# Antibody Fv mutations at the BphR gntR-type HTH domain

The target is the HTH gntR-type domain of BphR, an uncharacterized HTH-type transcriptional regulator from Paraburkholderia xenovorans.

Target sequence: RSLIEATFQRLRADIVEGRLAAGSRLAIEDLKSRYEVSGGTVREALSLLVANNLVQTQAQRGFHVTPM

Starting Fv, with each chain numbered sequentially: VH: EVQLVESGGGLVQPGGSLRLSCAASGFSLSFYPIHWVRQAPGKGLEWVASITAFIGSTSYADSVKGRFTISADTSKNTAYLQMNSLRAEDTAVYYCARLELFMESLTMMILYWGQGTLVTVSS VL: DIQMTQSPSSLSASVGDRVTITCRASQSIGDNLAWYQQKPGKAPKLLIYSADYLQSGVPSRFSGSRSGTDFTLTISSLQPEDFATYYCQQVDLSLNVFTFGQGTKVEIK

Modelled complex:
Amino acid sequence: RSLIEATFQRLRADIVEGRLAAGSRLAIEDLKSRYEVSGGTVREALSLLVANNLVQTQAQRGFHVTPM
Amino acid sequence: EVQLVESGGGLVQPGGSLRLSCAASGFSLSFYPIHWVRQAPGKGLEWVASITAFIGSTSYADSVKGRFTISADTSKNTAYLQMNSLRAEDTAVYYCARLELFMESLTMMILYWGQGTLVTVSS
Amino acid sequence: DIQMTQSPSSLSASVGDRVTITCRASQSIGDNLAWYQQKPGKAPKLLIYSADYLQSGVPSRFSGSRSGTDFTLTISSLQPEDFATYYCQQVDLSLNVFTFGQGTKVEIK
Repeated sequence: RSLIEATFQRLRADIVEGRLAAGSRLAIEDLKSRYEVSGGTVREALSLLVANNLVQTQAQRGFHVTPM
Repeated sequence: EVQLVESGGGLVQPGGSLRLSCAASGFSLSFYPIHWVRQAPGKGLEWVASITAFIGSTSYADSVKGRFTISADTSKNTAYLQMNSLRAEDTAVYYCARLELFMESLTMMILYWGQGTLVTVSS
Repeated sequence: DIQMTQSPSSLSASVGDRVTITCRASQSIGDNLAWYQQKPGKAPKLLIYSADYLQSGVPSRFSGSRSGTDFTLTISSLQPEDFATYYCQQVDLSLNVFTFGQGTKVEIK
């Protein structure tokens, strides 16, 4: 759980600071490599980001950084 | 395990005030939005309000705007619904709820509900 | 504003019947719809998410489908524990939309 929250905070910081661009697609395999965590950790962190409207989902299109 | 426990319901006169609590466990409400949904006796479900504590965002149904205030105390992992200027039509069981991201569909849907707390507004 | 029109408001059925409940959205909502079951004195329980995905632990006699803005919950062979009230709900976090249908009460004939 603390690894999931740490990954969430790293992702949030990258989004807020523009290192992950608004509207850009987030691929789980890329995020696993970027943050050096498991796929399960990435999925849980993404779930937290979606719950907080920092990331959006679309069926067949996956996860995207929220526009704006 | 995710659990939500509502409290603070009771009998109150029209024009009165009441504060409901939603104690969360098994997750941090700092990161997950909390929703209030109510159900008048013999009636359907009505969404009331939500809070996303992390970004400080709140949202309200038109029927309660200006009268109800949702808030959170992240140190107690508890959300609150302050209900002012209560009316007879506010009589309901009040549930707190949390959404879940379903990975198979990439959709957010309410999965977790509390047991509810009854608010009765009556002279 | 998006409205969810649920029909019928009530129905009577016998054990073993096929039961169909419909929810219509006033405009396109994609697959952003859930179905809930609620028994008296209990909180709602999720049955179907994203229009046609069955929630874990829900019997396979429950199914959902979508055609355009029309959503259907089907119980293929009604069981005694299925007598309850059923609700559809639209959920869209980006739009802050959490609209419930008005419910369908399924009663013993």

All structures and binding effects described here come from computational prediction, and none is measured.

## VH P33->N + VH T52->N

VH P33->N + VH T52->N is predicted to diminish binding. In the template, initially the starting Fv, VH P33 of CDR-H1 rests against target A51 and VH T52 of CDR-H2 against target N52. The mutant cannot be placed reliably on the target. Asparagine may be too polar for these close contacts, and losing proline may loosen the loop, but the effects are not separated.

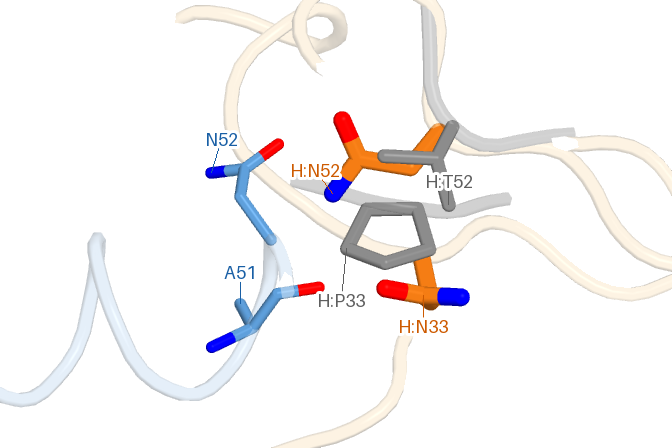
VH P33->N + VH T52->N overlaid on the template pose near target A51 and N52, with old side chains gray, new ones orange and target residues blue. Dashes in these pictures mark polar contacts in a single prediction; only those that persist from model to model count as bonds in the text.

## VH S28->G + VH L106->Y

The pair VH S28->G + VH L106->Y is predicted to be neutral. Glycine gives up a marginal CDR-H1 contact with target E5. In CDR-H3, tyrosine keeps the backbone hydrogen bond to target T57 and the packing against G62 and F63, but leans on Q60 instead of T57. The Fv shifts: VH F31 loses target F8 and N52 while gaining I4, and VH Y32 trades target L48 for a hydrogen bond to E44. These exchanges appear to cancel, and the template is unchanged.

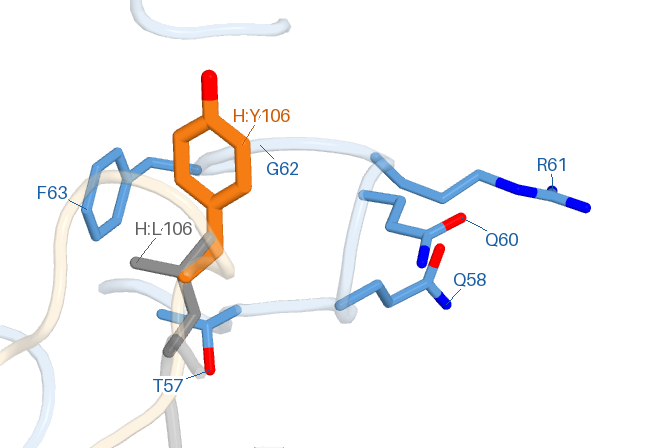
VH L106->Y beside target T57, Q60, G62 and F63.

## VL L93->N + VL S94->Y

Predicted affinity increases with VL L93->N + VL S94->Y. Both CDR-L3 residues previously only graze the target, leucine at V50 and serine at N53 and Q56. VL N93 now hydrogen-bonds to target N53, while VL Y94 lies against target Q56 and hydrogen-bonds to T57, including its backbone. This polar edge plausibly rewards hydrogen-bonding partners, although the pair does not show which mutation matters more. The mutant becomes the template.

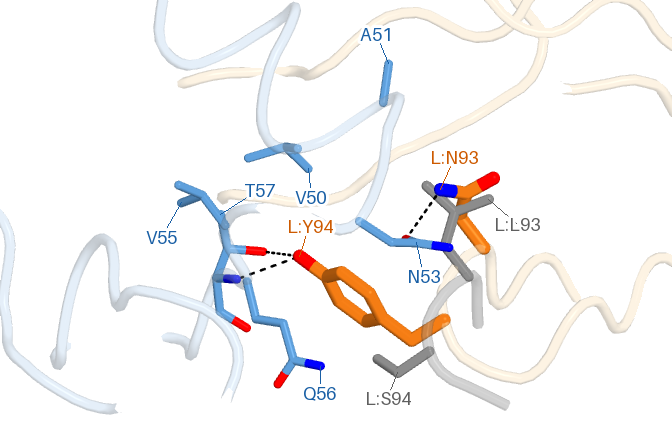
VL L93->N + VL S94->Y with target V50, N53, Q56 and T57.

## VH L101->Y

VH L101->Y is predicted to be severely damaging. The CDR-H3 leucine sits among target S47, V50 and F63, a largely nonpolar patch where a helix meets a strand. With tyrosine, no dependable binding mode emerges. The longer, rigid ring and its hydroxyl probably do not fit the space that leucine fills.

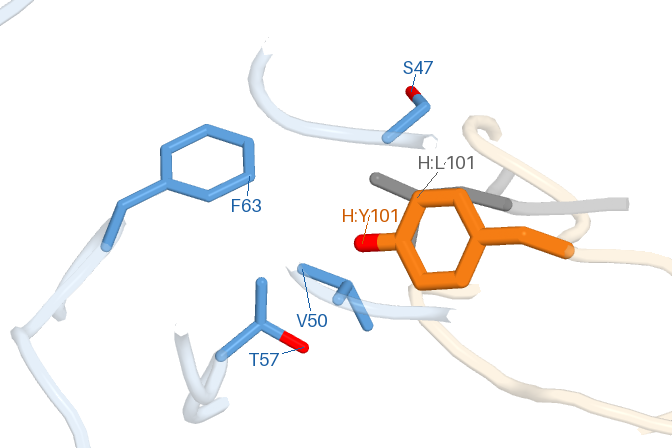
VH L101->Y among target S47, V50, T57 and F63.

## VH L101->N

Predicted affinity also decreases sharply with VH L101->N. Leucine's contacts with target S47, V50 and F63 give way to an uncertain complex. Asparagine is close to leucine in size, so bulk alone cannot account for both results at this position. The site appears to need nonpolar character as well as a matching shape.

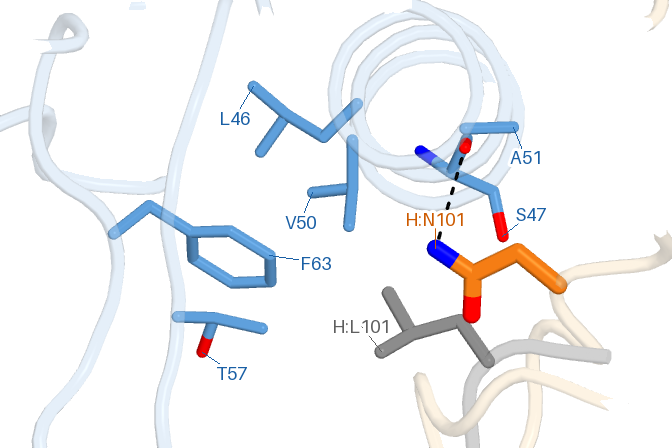
VH L101->N near target S47, V50 and F63.

## VH F31->N + VH L106->F

Combining VH F31->N + VH L106->F is predicted to be deleterious. VH F31 covers target E5, F8 and L48 and makes a backbone hydrogen bond to N52, whereas asparagine only brushes I4, E44 and L48. VH F106 keeps its backbone bond to target T57 but moves its packing from T57 to Q60. The Fv repositions, and VH T52 and F54 lose target N52 and R12, respectively, despite new contacts elsewhere. Removing the CDR-H1 ring is a plausible cause, but either mutation could contribute.

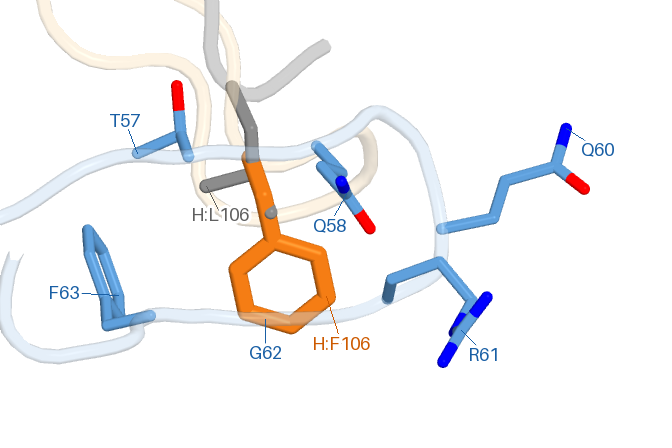
VH L106->F alongside target T57, Q60, G62 and F63.

## VH F54->W + VL Y94->M

VH F54->W + VL Y94->M is predicted to diminish binding. The CDR-H2 phenylalanine lies against target F8, R12 and N52. Tryptophan retains R12 and reaches L54 but leaves F8 and N52, suggesting that the larger ring sits differently between the helices. VL M94 still touches target Q56 but lacks tyrosine's hydrogen bonds to T57. Both positions lose interactions, so the cost cannot be assigned to either.

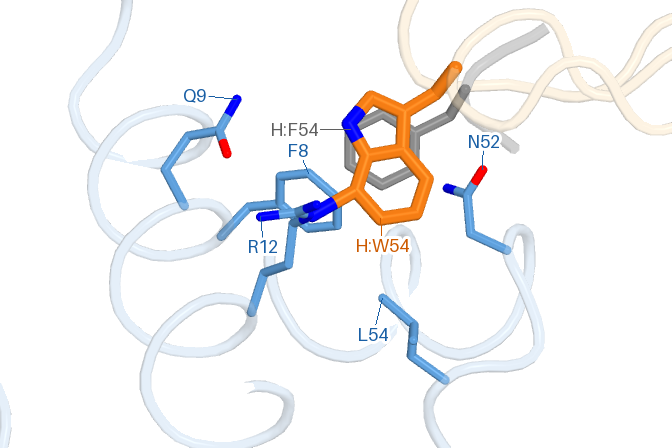
VH F54->W with target F8, R12, N52 and L54.

## VH M103->I

With VH M103->I, predicted affinity decreases. The CDR-H3 methionine spans target R43 and F63, while isoleucine contacts only R43. Both residues are hydrophobic, so the likely difference is reach: the shorter, beta-branched side chain does not extend to the target's aromatic ring.

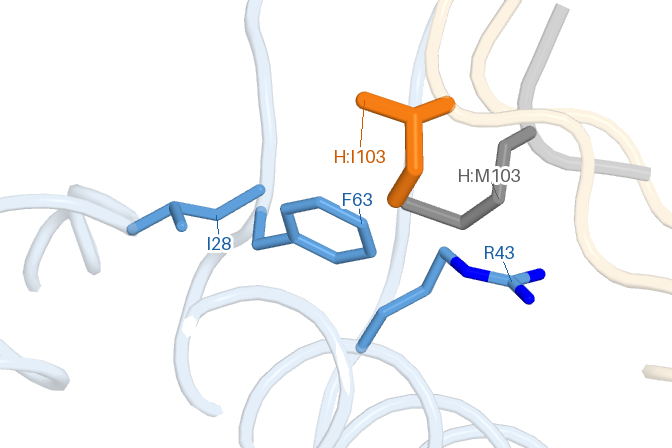
VH M103->I near target I28, R43 and F63.

## VL Y94->S

The reversion VL Y94->S is predicted to be tolerated, with essentially no change. Serine gives up the packing against target Q56 and the hydrogen bonds to T57, keeping only a faint contact with N53. Those tyrosine interactions therefore seem to add little, which points to VL L93->N as the main source of the earlier CDR-L3 gain. The template keeps VL Y94.

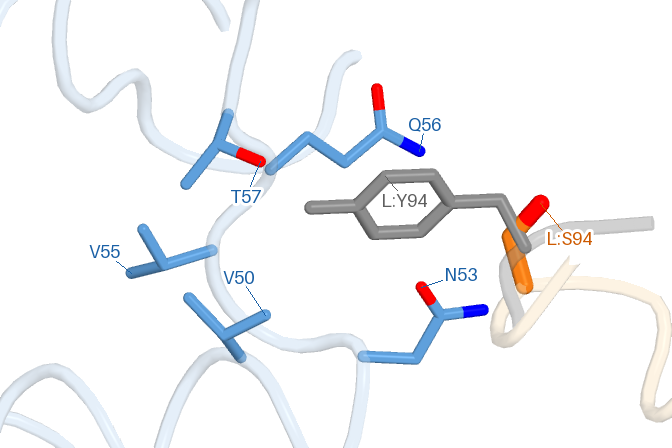
VL Y94->S beside target N53, Q56 and T57.

## VL N93->I + VL Y94->I

VL N93->I + VL Y94->I is predicted to be damaging. VL I93 replaces the hydrogen bond to target N53 with nonpolar contact at V50, and VL I94 stays against target Q56 without bonding to T57. Because serine is tolerated at VL 94, losing the asparagine is the likelier cause, although a separate penalty from VL I94 is not excluded.

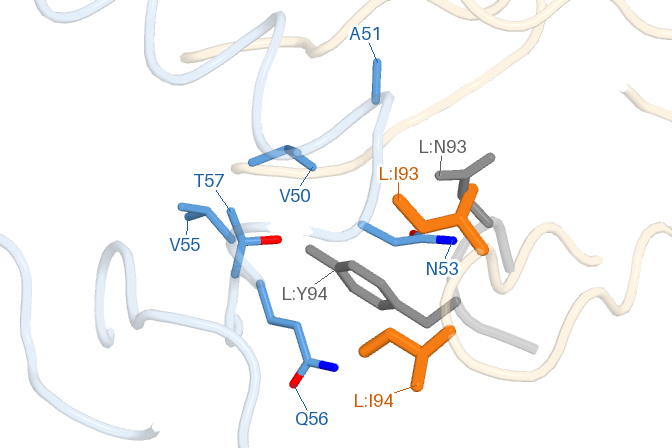
VL N93->I + VL Y94->I facing target V50, N53, Q56 and T57.

## VH M103->F

VH M103->F is predicted to boost binding. Like methionine, and unlike isoleucine, phenylalanine reaches both target R43 and F63. The partners are unchanged, so the gain presumably reflects better packing: a flat, rigid ring can lie along an arginine side chain and meet another aromatic ring with little loss of flexibility. VH F103 is carried into the template.

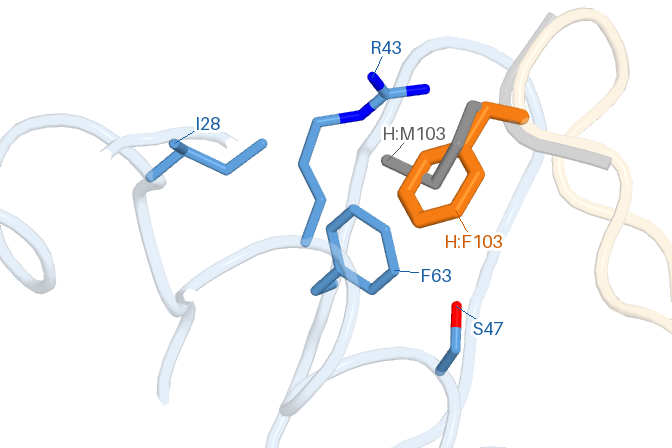
VH M103->F with target I28, R43, S47 and F63.

## VH Y32->Q

The CDR-H1 mutation VH Y32->Q is predicted to be advantageous. Glutamine contacts target L48 just as tyrosine does, and VH F103 now also touches target S47. The slimmer side chain may let CDR-H3 settle closer to the helix, but the local contacts do not themselves explain the gain. This mutant is the new template.

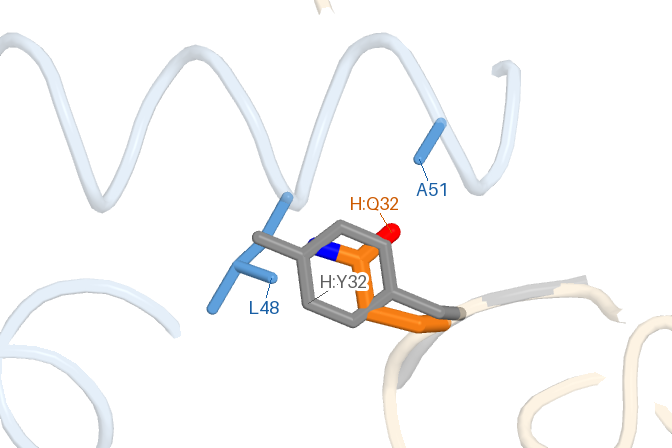
VH Y32->Q next to target L48 and A51.

## VH L106->N

Predicted affinity decreases with VH L106->N. Asparagine remains against target T57 and F63, but the contact with G62 and the backbone hydrogen bond to T57 disappear. VH F103 also loses target S47, and a new hydrogen bond from VL Y94 to target Q56 does not compensate. Leucine's nonpolar side chain may help hold the CDR-H3 backbone against the target strand.

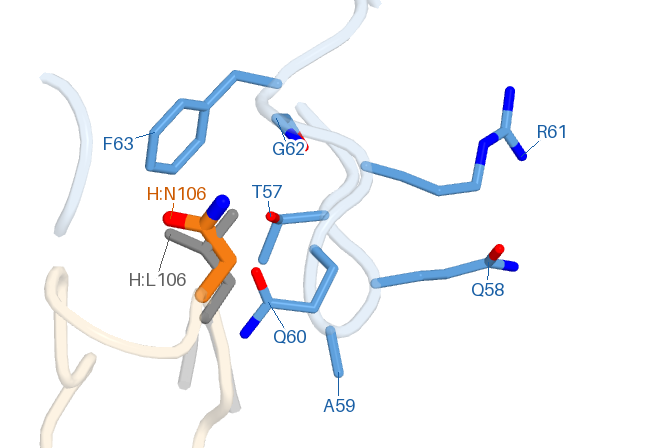
VH L106->N near target T57, G62 and F63.

## VH L101->A + VL Y94->N

VH L101->A + VL Y94->N is predicted to be strongly deleterious. In the current template, VH L101 contacts target S47, V50 and F63, and VL Y94 rests on target N53 and Q56. The mutant has no well-defined placement. Alanine would leave much of the leucine site empty, which fits the sensitivity of VH 101, but the contribution of VL N94 is unresolved.

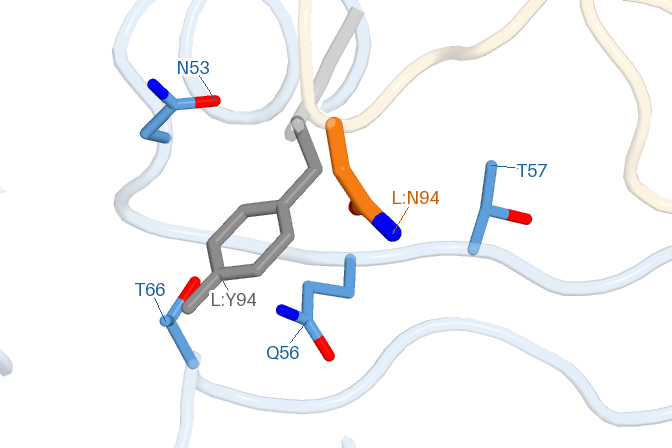
VL Y94->N with target N53, Q56, T57 and T66.

## VH F31->H + VH F103->R

Binding is predicted to diminish greatly with VH F31->H + VH F103->R. The mutations remove the rings that cover target E5, F8 and L48 on one side and R43, S47 and F63 on the other, and the modelled complex becomes unreliable. Histidine is more polar than phenylalanine, and arginine would bring positive charge next to target R43. Either could disrupt the interface.

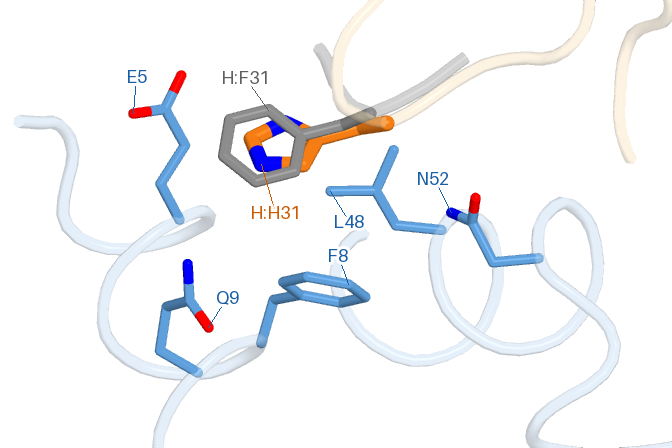
VH F31->H superimposed on the template pose near target E5, F8, L48 and N52.

## VH L106->R

VH L106->R is predicted to be highly damaging. Arginine lies along target T57 and Q58, abandoning G62, F63 and the backbone hydrogen bond to T57. VH F103 again loses target S47. The long, charged side chain appears poorly suited to the surface leucine covers, and its departure from F63 may explain why it fares worse than asparagine.

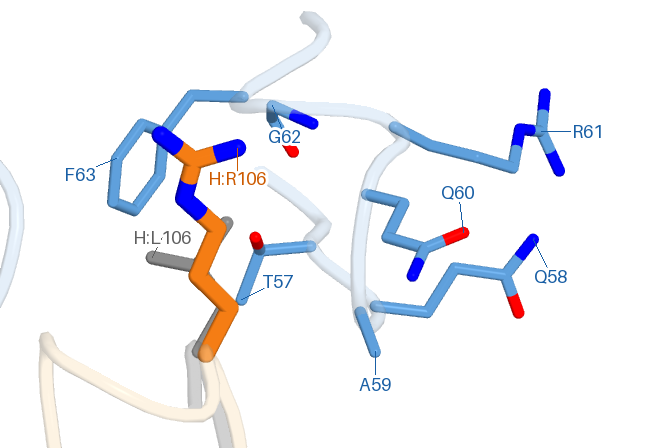
VH L106->R beside target T57, Q58, G62 and F63.

## VH L106->F

On its own, VH L106->F is predicted to diminish binding. Phenylalanine preserves leucine's contacts with target T57, G62 and F63, including the backbone hydrogen bond, and adds Q60. Elsewhere, however, VH T52 loses target N52 and VH F103 loses target S47. The ring may fit locally at the expense of other contacts. Tyrosine was neutral here, but in an earlier template and alongside another mutation, so aromatic residues are not uniformly penalized.

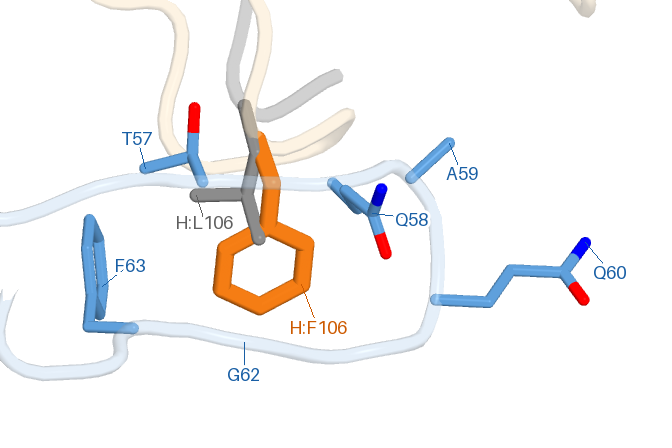
VH L106->F against target T57, Q60, G62 and F63.

## VH M108->P

VH M108->P produces a large decrease in predicted affinity. The CDR-H3 methionine covers target V50 and A51, whereas proline only skims T57. A new contact between VH F54 and target Q9 does not offset this. Proline probably leaves the nonpolar patch uncovered and may also distort the loop by restricting its backbone.

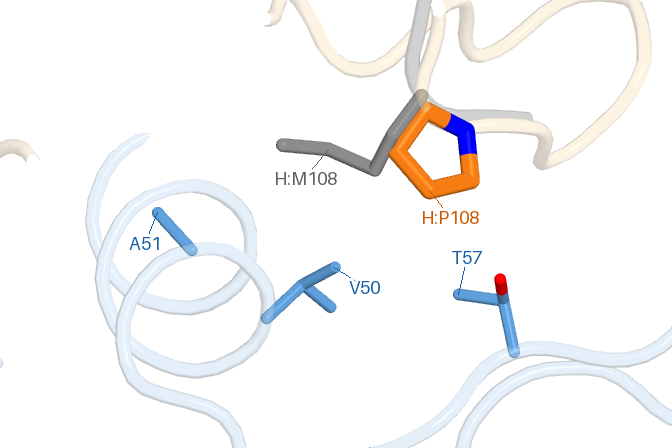
VH M108->P near target V50, A51 and T57.

## Final design and target preferences

The best design carries VH Y32->Q + VH M103->F + VL L93->N + VL S94->Y. Its interface is modelled with confidence, and its predicted binding is far better than that of the starting Fv.

Final Fv: VH: EVQLVESGGGLVQPGGSLRLSCAASGFSLSFQPIHWVRQAPGKGLEWVASITAFIGSTSYADSVKGRFTISADTSKNTAYLQMNSLRAEDTAVYYCARLELFFESLTMMILYWGQGTLVTVSS VL: DIQMTQSPSSLSASVGDRVTITCRASQSIGDNLAWYQQKPGKAPKLLIYSADYLQSGVPSRFSGSRSGTDFTLTISSLQPEDFATYYCQQVDNYLNVFTFGQGTKVEIK

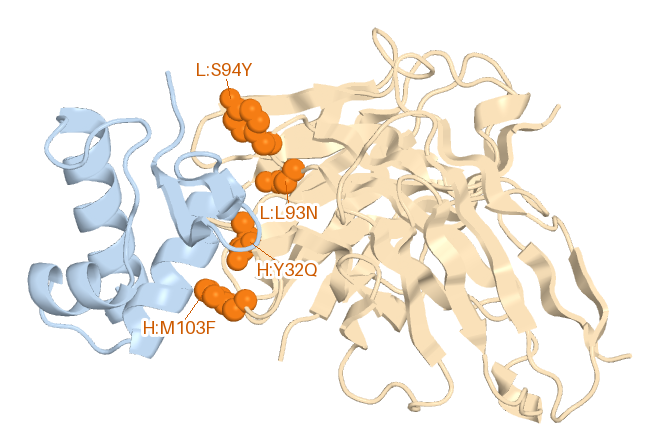
The final complex, with the target pale blue, the Fv pale orange and side chains that differ from the start as orange spheres.

The predictions favor a closely fitted, nonpolar CDR-H3. VH 101 prefers leucine against target S47, V50 and F63, and VH 103 does best with phenylalanine spanning target R43, S47 and F63. Leucine at VH 106 covers target T57, G62 and F63 while its backbone bonds to T57, and methionine at VH 108 covers target V50 and A51.

Around this core, the predictions favor glutamine over tyrosine at VH 32, beside target L48. They also support keeping VH F31 and F54 against target F8, and VH P33 and T52 against target A51 and N52, although these positions were changed only in pairs. On the polar edge, VL 93 appears to need a hydrogen-bonding side chain: in the final model, asparagine bonds to target N53 and to the backbone of V50 and A51. VL 94 accepts either tyrosine or serine.

The changes to avoid, by these predictions, are larger, smaller or polar replacements for VH L101, isoleucine at VH 103, asparagine, arginine or phenylalanine at VH 106, and proline at VH 108. Positive charge facing target R43 and paired isoleucines at VL 93 and 94 also look unfavorable, on evidence from double mutants alone.